Designing a minibinder against RecO

The target is RecO, a DNA repair protein from Candidatus Peregrinibacteria. The sequence used here may cover just one domain.

Target sequence: MSRLLSCDAIVLATYNVGEADRFCILFTKELGRIAARASAARKPGSRLGSVLLPFQRVEVELREWNSGYIITGARRHPACARTGELAQFLAASEIIELLLMLLEEGEPSPELFECLAEGLRSTAPSPLPHTVRILHLLGHMPSTDMPHFSTFSVEERHCIGEWIAGGYEVSMLSTGAERTLSSLCENILNDHAGKKQRVPGIKQAMTFAV

Starting 65-residue minibinder: MITKEEFLKILEEMLKKTKSKKVKKFKEFANIRLENVPFEEFLEENKNVFEELIEEFKKKIKKKK

Predicted starting complex, target first:
Amino acid sequence: MSRLLSCDAIVLATYNVGEADRFCILFTKELGRIAARASAARKPGSRLGSVLLPFQRVEVELREWNSGYIITGARRHPACARTGELAQFLAASEIIELLLMLLEEGEPSPELFECLAEGLRSTAPSPLPHTVRILHLLGHMPSTDMPHFSTFSVEERHCIGEWIAGGYEVSMLSTGAERTLSSLCENILNDHAGKKQRVPGIKQAMTFAV
Amino acid sequence: MITKEEFLKILEEMLKKTKSKKVKKFKEFANIRLENVPFEEFLEENKNVFEELIEEFKKKIKKKK
């Protein structure tokens, strides 16, 4: 049975498939992380090809096919405008890489989706507020009263706690405190990820989708 | 008015001379986008990123001098 689905999604990654196709890793609000194929997306003049690009928030139409999805339509989401400053570009890149490392297939999370969408729109010069929130929503972030945070002041722990709760006021940490927090997040990521691969099985999934 | 070819050469030169992870990430992003997005549109949307990378490159080269 072909089921047509409409999803609000962010393109995390794309890969070339065959001569003319594109394989997309999407984080969708409704279905969580999925893999989906866009036929003929690499042909000149393709509407799918010009929309289904990394960092892009999209509205997609999907059809279930075998053990995966086919993208049958896509358009830019109305709220997808992005201002291109270097710090914002780097922050978005880091957030997307984090999700590619940590997300398992499926498992929709509206709170995590909104965090990613806000992170891609943010004018903040650092990915840390969204990194902290993402780690929390995925169950990896310790409470700010734990020993992991003993080197931070009360004010710094309050700021980090606001980020954990989804309050993305950025200006409360010094450069030194931000570097310390970044190292803490990296250690958390290394301990829980265990694997060096970013998204296991992407190559195999692309082969099956052919 | 910079061409697509000049743009890509500048990125490659900056990457070779500095081995900047920032330049590498942007070059990879640009390669994917430029498959489907006209260069003029891409450059208008990303000019600030490109210009900031050039300024950082100039500072690195000037400091080595």

The site on RecO combines hydrophobic side chains (Leu53, Pro54, Phe55, Leu86, Phe89 and Leu90) with charged ones (Arg22, Arg42, Glu85 and Glu97). The binder meets it with its second and third helices.

All structures and binding effects described here are computed, not measured. Each design is made from, and compared with, the parent sequence, meaning the best design up to that point.

Design 1. Problem: Glu45Asp shortens an acidic residue in the binder's third helix that has no steady contact with RecO. Would this hurt the binder's grip? Solution: No, binding is predicted to hold steady, and the parent sequence stays. Asp45 makes a backbone hydrogen bond with target Thr83, which apparently adds little.

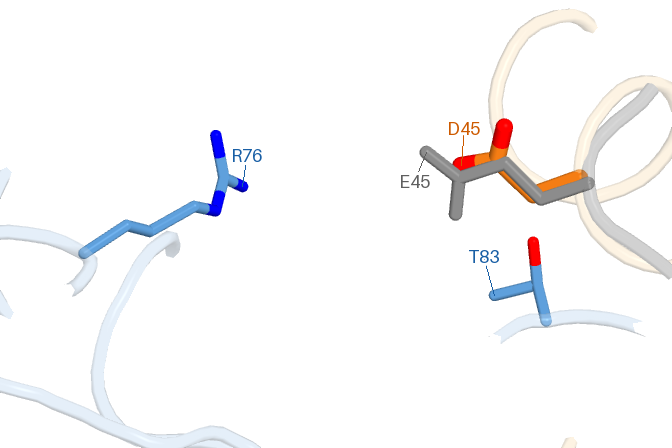
Glu45Asp is shown with target Arg76 and Thr83, with the old side chain gray, the new one orange and target residues blue. In every panel, a dashed line is a polar contact in that particular model; a bond that most other predictions lack is treated as absent in the text.

Design 2. Problem: Val49Asn replaces a third-helix valine that rests against target Glu85, Leu86 and Phe89. Does it give better affinity than the parent sequence has? Solution: No, predicted affinity is poorer, and the mutation is dropped. The binder sits differently, and Asn49 touches only Leu86. A polar amide probably suits this largely hydrophobic patch less well than valine does.

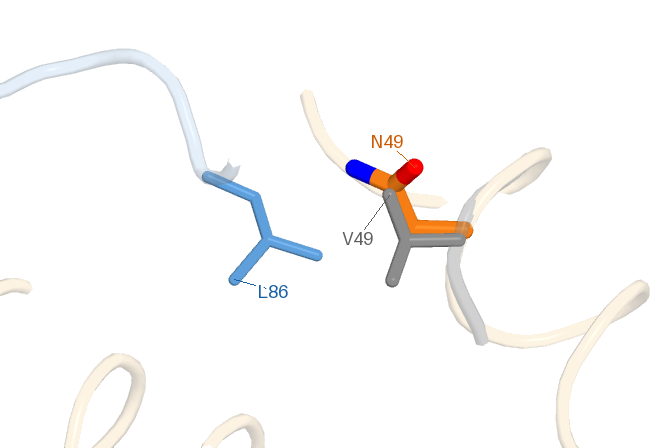
Val49Asn is shown with target Leu86, with the old binder laid onto the new pose.

Design 3. Problem: Asn36Tyr enlarges a second-helix residue that hydrogen bonds to target Arg22 and the backbone of Ala41, and lies against Gly49. Might this variant bind more poorly? Solution: Yes, poorer binding is expected, so it is set aside. Tyr36 hydrogen bonds to target Asn16 and Arg22 and packs against Arg22, Arg42, Gly49 and Leu53, while binder Val49 gains a backbone hydrogen bond with target Gly84. These richer contacts do not explain the decline.

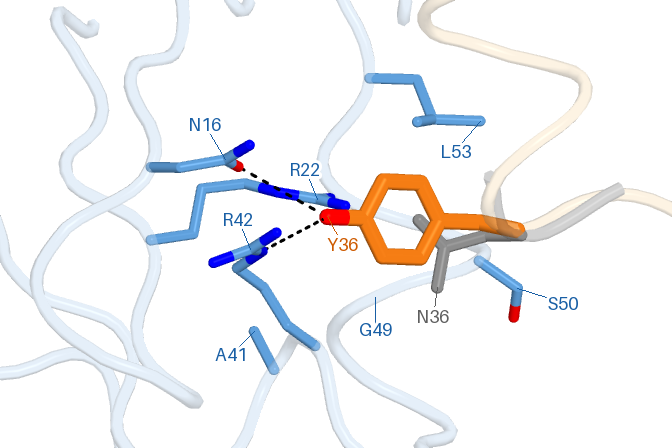
Asn36Tyr is shown among target Asn16, Arg22, Ala41, Arg42, Gly49, Ser50 and Leu53.

Design 4. Problem: Lys25Arg swaps one positive side chain for another in the second helix, where the lysine forms a salt bridge with target Glu97. What is the impact on binding strength? Solution: Predicted strength falls sharply, and lysine stays. Arg25 still pairs with Glu97, so the contacts leave the loss unexplained. Arginine's broader charged group may simply fit less well.

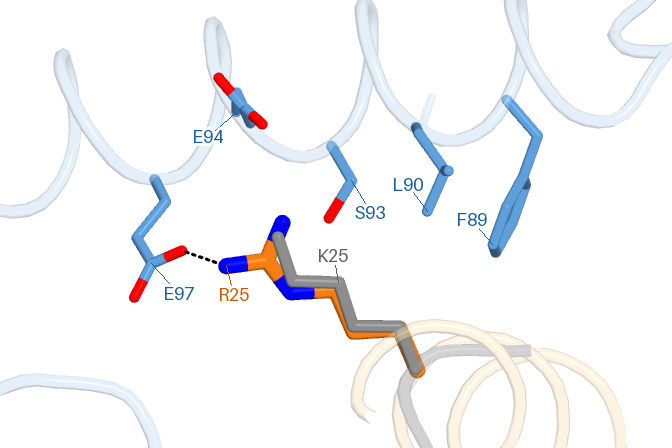
Lys25Arg is shown with target Phe89, Leu90, Ser93, Glu94 and Glu97.

Design 5. Problem: Ile32Thr changes a second-helix residue lying against target Pro54, and Asn46Phe changes a third-helix residue with no steady target contact. Would the pair loosen the binder's hold? Solution: No, modelled binding is about the same, and neither is kept. Thr32 still meets Pro54, and Phe46 settles against target Thr83 and Gly84. Both mutations could be neutral, or their effects could cancel.

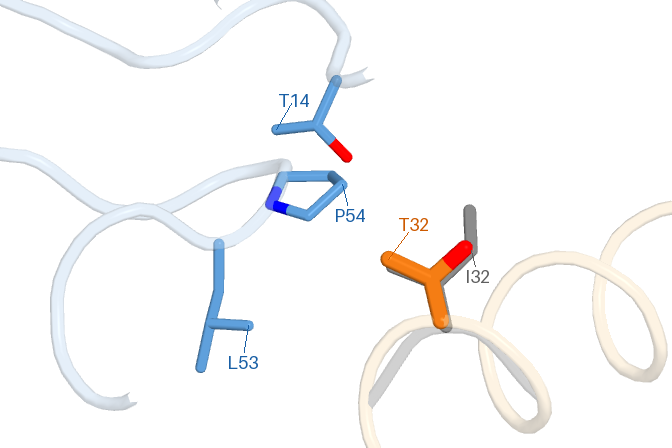
Ile32Thr is shown with target Thr14, Leu53 and Pro54.

Design 6. Problem: Phe29Trp and Glu35Phe both alter the second helix, where Phe29 sits against target Phe55 and Phe89, and Glu35 forms a salt bridge with target Arg42. Do they improve affinity? Solution: No, predicted affinity is far poorer, and both are discarded. The variant cannot be placed reliably on RecO, so its contacts are unknown. Tryptophan may be too bulky for the aromatic patch, but neither mutation can be blamed alone.

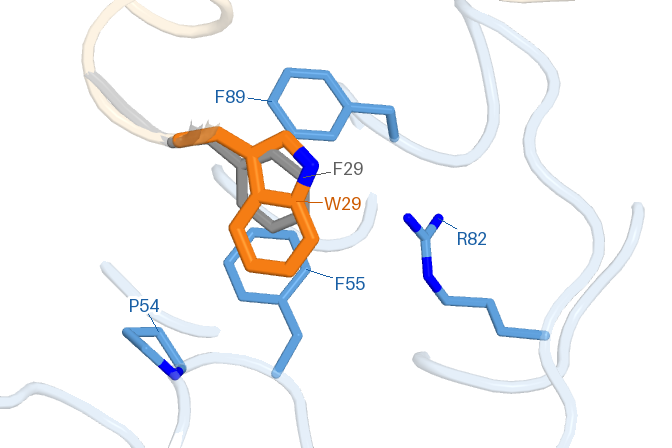
Phe29Trp is shown with target Pro54, Phe55, Arg82 and Phe89, with the variant laid onto the earlier design's pose.

Design 7. Problem: Arg33Met removes the charge from a second-helix residue that touches target Leu53 and hydrogen bonds to the backbone of Pro54. Might binding suffer? Solution: No, similar binding is expected, and the parent sequence is unchanged. Met33 keeps the contact with target Leu53 without the hydrogen bond, which suggests that the bond and the charge are dispensable.

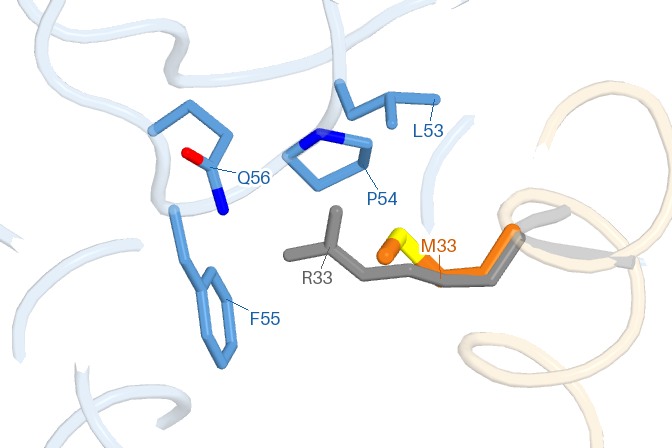
Arg33Met is shown with target Leu53, Pro54, Phe55 and Gln56.

Design 8. Problem: Leu53Lys puts a charge in place of the binder's own Leu53, a third-helix residue that leans on target Leu86. How does binding strength respond? Solution: Computed strength drops steeply, so leucine is retained. The binder takes a different pose, in which Lys53 has no steady partner on RecO. The likely cause is the loss of hydrophobic packing between the leucines, since a charge is costly to bury.

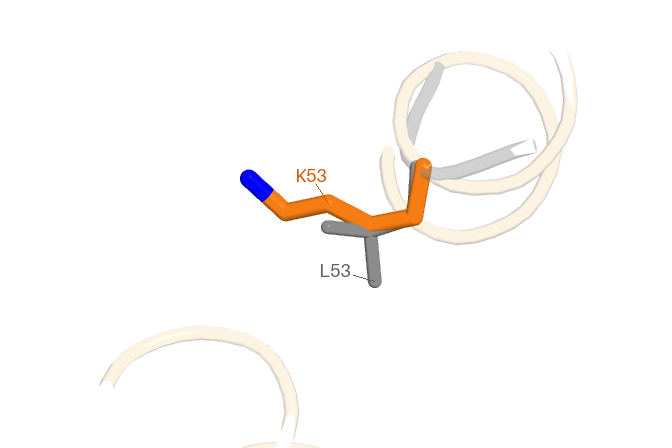
Leu53Lys is shown with the old binder laid onto the new pose and no target residue near enough to draw.

Design 9. Problem: Asn46His places an imidazole ring in the third helix, where the asparagine makes no lasting contact with RecO. Would it hurt the binder's grip? Solution: No, it is predicted to improve it, and this becomes the parent sequence. His46 both hydrogen bonds to and packs against target Thr83, and binder Lys25 gains contact with target Phe89. Histidine probably suits threonine because its ring offers a packing surface and a polar partner together.

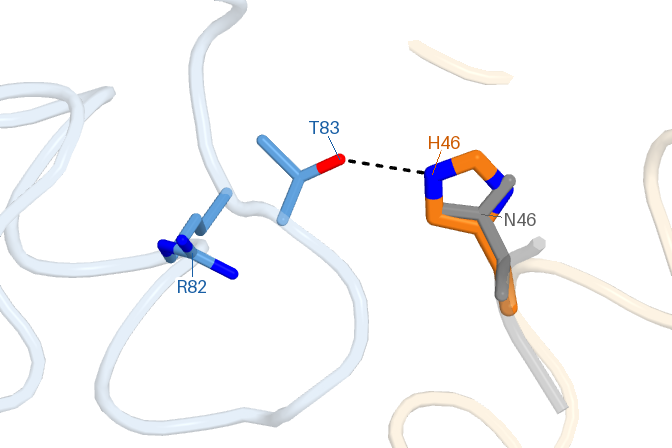
Asn46His is shown with target Arg82 and Thr83.

Design 10. Problem: Phe26Val shrinks a second-helix residue that touches target Phe89, while His46Glu replaces the histidine bonded to target Thr83. Does this give better affinity than the parent sequence has? Solution: No, computed affinity is much poorer, and both are dropped. The pose shifts, Val26 meets target Leu86 instead, and Glu46 has no steady contact. Binder Phe29 also loses target Phe55, and binder Asn48 loses target Glu85. Either mutation, or both, could be responsible.

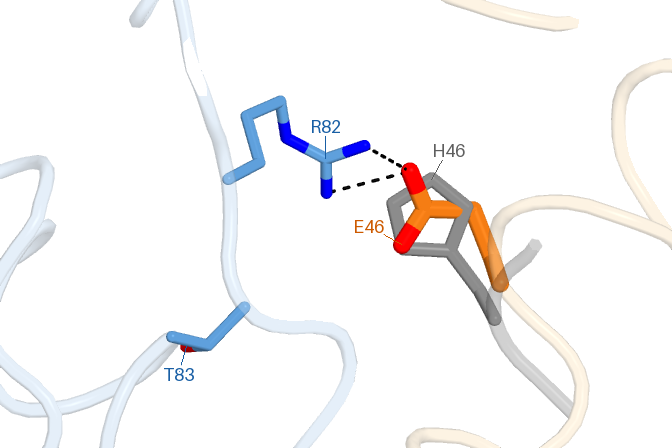
His46Glu is shown with target Arg82 and Thr83.

Design 11. Problem: Leu53Asn exchanges the binder leucine that rests on target Leu86 for a neutral amide. Might this variant bind more poorly? Solution: Yes, far poorer binding is expected, and it is not kept. No dependable binding arrangement emerges. Taken with the lysine result, this suggests that the position needs hydrophobic character, since even an uncharged polar residue fares badly.

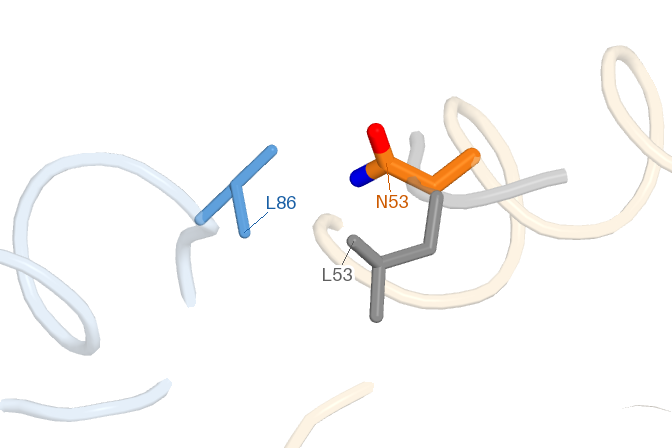
Leu53Asn is shown with target Leu86, with the variant laid onto the earlier design's pose.

Design 12. Problem: Asn48Gly removes a third-helix side chain that, in the parent sequence, touches and hydrogen bonds to target Glu85. What happens to binding strength? Solution: Predicted strength is essentially unaffected, and asparagine stays. Gly48 only grazes target Gly84, while the backbone of binder Val49 gains a hydrogen bond to that glycine's backbone. The new bond may offset the lost one.

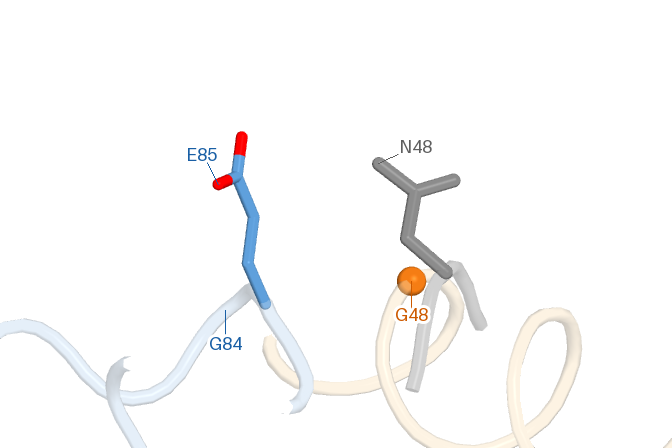
Asn48Gly is shown with target Gly84 and Glu85.

Design 13. Problem: Lys25Glu reverses the charge of the lysine that pairs with target Glu97 and lies along Phe89, and Val37Ala trims a loop residue that just brushes target Leu53. Would they weaken the binder's hold? Solution: Yes, modelled binding is much weaker, and both are rejected. Glu25 only skims target Phe89, Leu90 and Ser93, and Ala37 has no steady contact. Trading a salt bridge for like charges is a plausible cause, although that mutation is not tested alone.

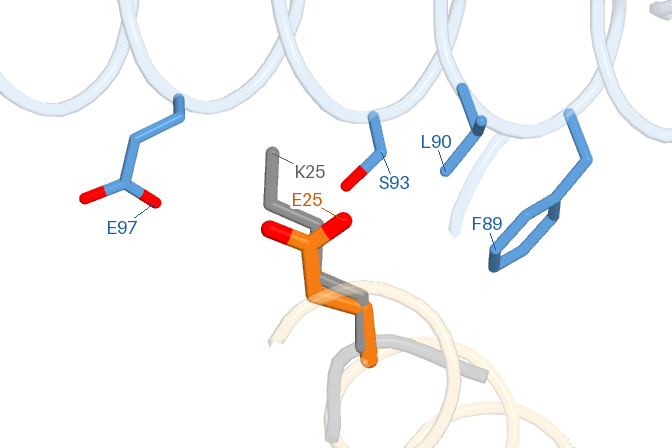
Lys25Glu is shown with target Phe89, Leu90, Ser93 and Glu97.

Design 14. Problem: Ile32Phe enlarges the residue against target Pro54, and Glu52Asp shortens a third-helix acid that touches target Leu86 and lies near the similarly charged Glu85. Is affinity better? Solution: No, predicted affinity is about equal, and the parent sequence stands. Phe32 reaches target Thr14, Arg22, Leu53 and Pro54, while Asp52 keeps the same neighbors. Binder Asn36 gains contact with target Leu53, but binder Glu35 loses salt bridges to target Arg22 and Arg42. The extra packing appears to bring no net benefit.

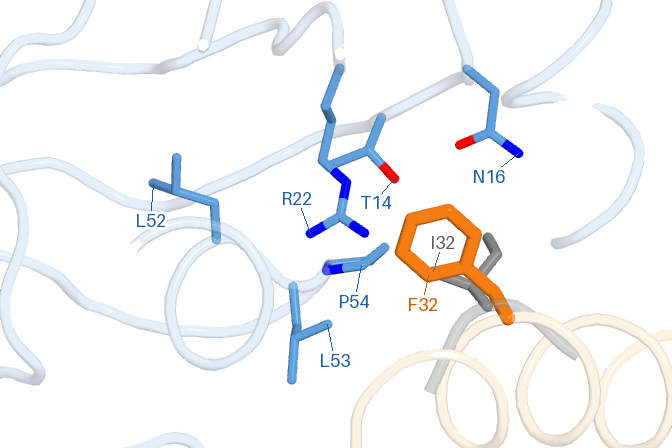
Ile32Phe is shown among target Thr14, Asn16, Arg22, Leu52, Leu53 and Pro54.

Design 15. Problem: Glu35Lys reverses the charge of the binder residue that forms salt bridges with target Arg22 and Arg42. Might poorer binding follow? Solution: No, binding is expected to be similar, and the mutation is not carried forward. Lys35 makes no steady contact, and binder Asn36 picks up target Leu53. The salt bridges seem to contribute little, perhaps because water competes for those charges.

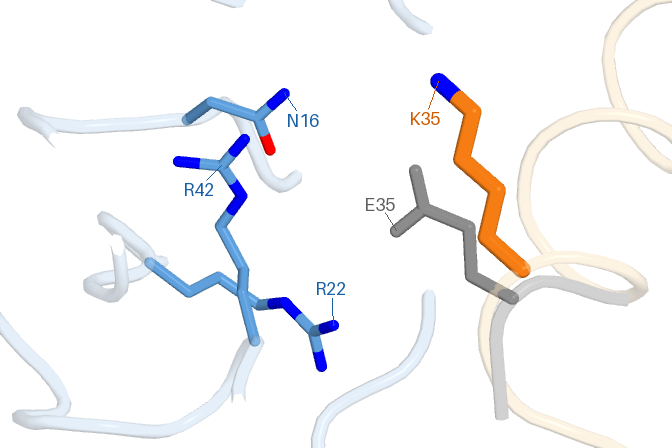
Glu35Lys is shown with target Asn16, Arg22 and Arg42.

Design 16. Problem: Asn36Leu puts a branched hydrocarbon in place of the amide that bonds to target Arg22 and Ala41 and touches Gly49. What is the effect on binding strength? Solution: Predicted strength decreases greatly, and the mutation is discarded. Leu36 makes only glancing contact with different target residues, Arg76 and Arg82. Binder Lys25 loses target Phe89, and binder Glu35 loses its salt bridges. Leucine seemingly gives up the hydrogen bonds without supplying packing that suits this spot.

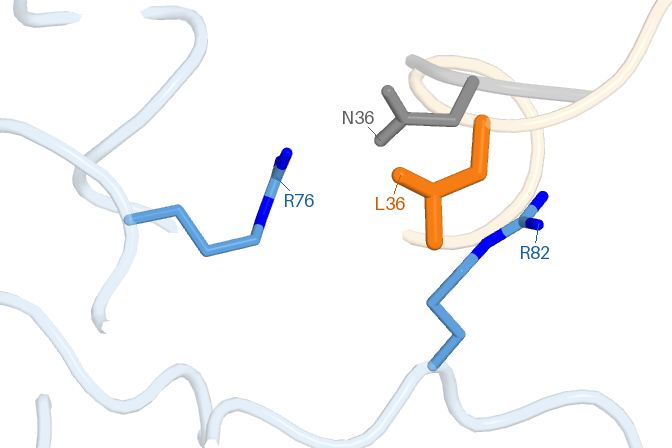
Asn36Leu is shown with target Arg76 and Arg82, with the old binder laid onto the new pose.

Design 17. Problem: Arg33Asn shortens the residue that touches target Leu53 and Gln56 and bonds to the Pro54 backbone. Alongside it, Asn36Phe replaces the amide contacting target Arg22, Ala41 and Gly49. Would the pair hurt the binder's grip? Solution: No, it is predicted to improve it, and both are kept. Asn33 still touches target Leu53, and Phe36 lies against target Arg22, Arg42, Gly49 and Ser50, although binder Glu35 loses its bridge to Arg22. A flat ring may suit the arginines better than leucine does, with no tyrosine hydroxyl to accommodate. Neither mutation is tested alone, so the credit belongs to the pair.

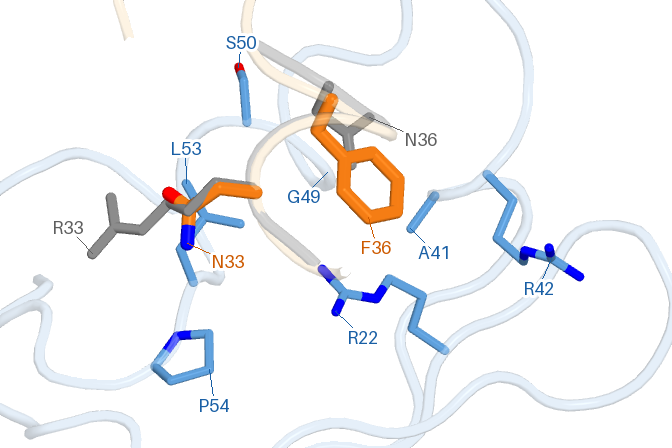
Asn36Phe and Arg33Asn are shown among target Arg22, Ala41, Arg42, Gly49, Ser50, Leu53 and Pro54.

Design 17 is the best overall, carrying Arg33Asn, Asn36Phe and Asn46His. It is predicted to bind far better than the starting design, and its interface is modelled with confidence.

Final sequence: MITKEEFLKILEEMLKKTKSKKVKKFKEFANINLEFVPFEEFLEEHKNVFEELIEEFKKKIKKKK

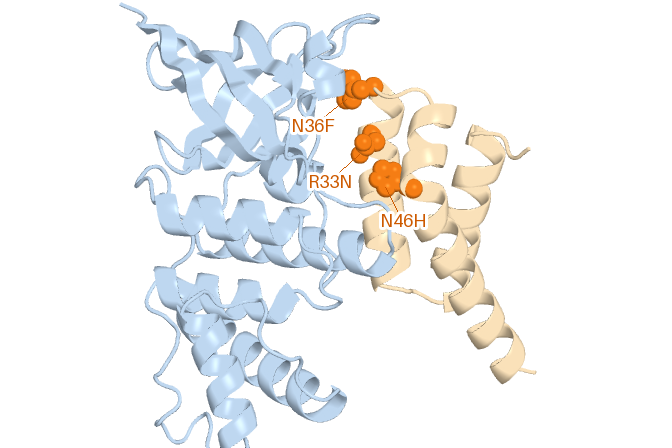
The whole final complex is shown with the target pale blue, the binder pale orange and the side chains that differ from the start as orange spheres.

For this site on RecO, the predictions favor a hydrophobic center: aromatic binder residues Phe26 and Phe29 over the patch formed by target Phe55 and Phe89, and aliphatic binder residues Val49 and Leu53 against target Leu86. Around that center, they favor lysine at binder position 25 to pair with target Glu97, histidine at 46 to engage target Thr83, and phenylalanine at 36 beside the target arginines, together with asparagine at 33. Binder positions 32, 33, 35, 45, 48 and 52 appear more forgiving, each accepting a substitution with little predicted change.

The predictions argue against polar residues at binder positions 49 and 53, arginine at 25, and leucine or tyrosine as lone changes at 36. Valine at 26, tryptophan at 29 and glutamate at 25 or 46 also look risky, though each appears only alongside another mutation. Extra contacts alone are no assurance of better predicted binding to this target.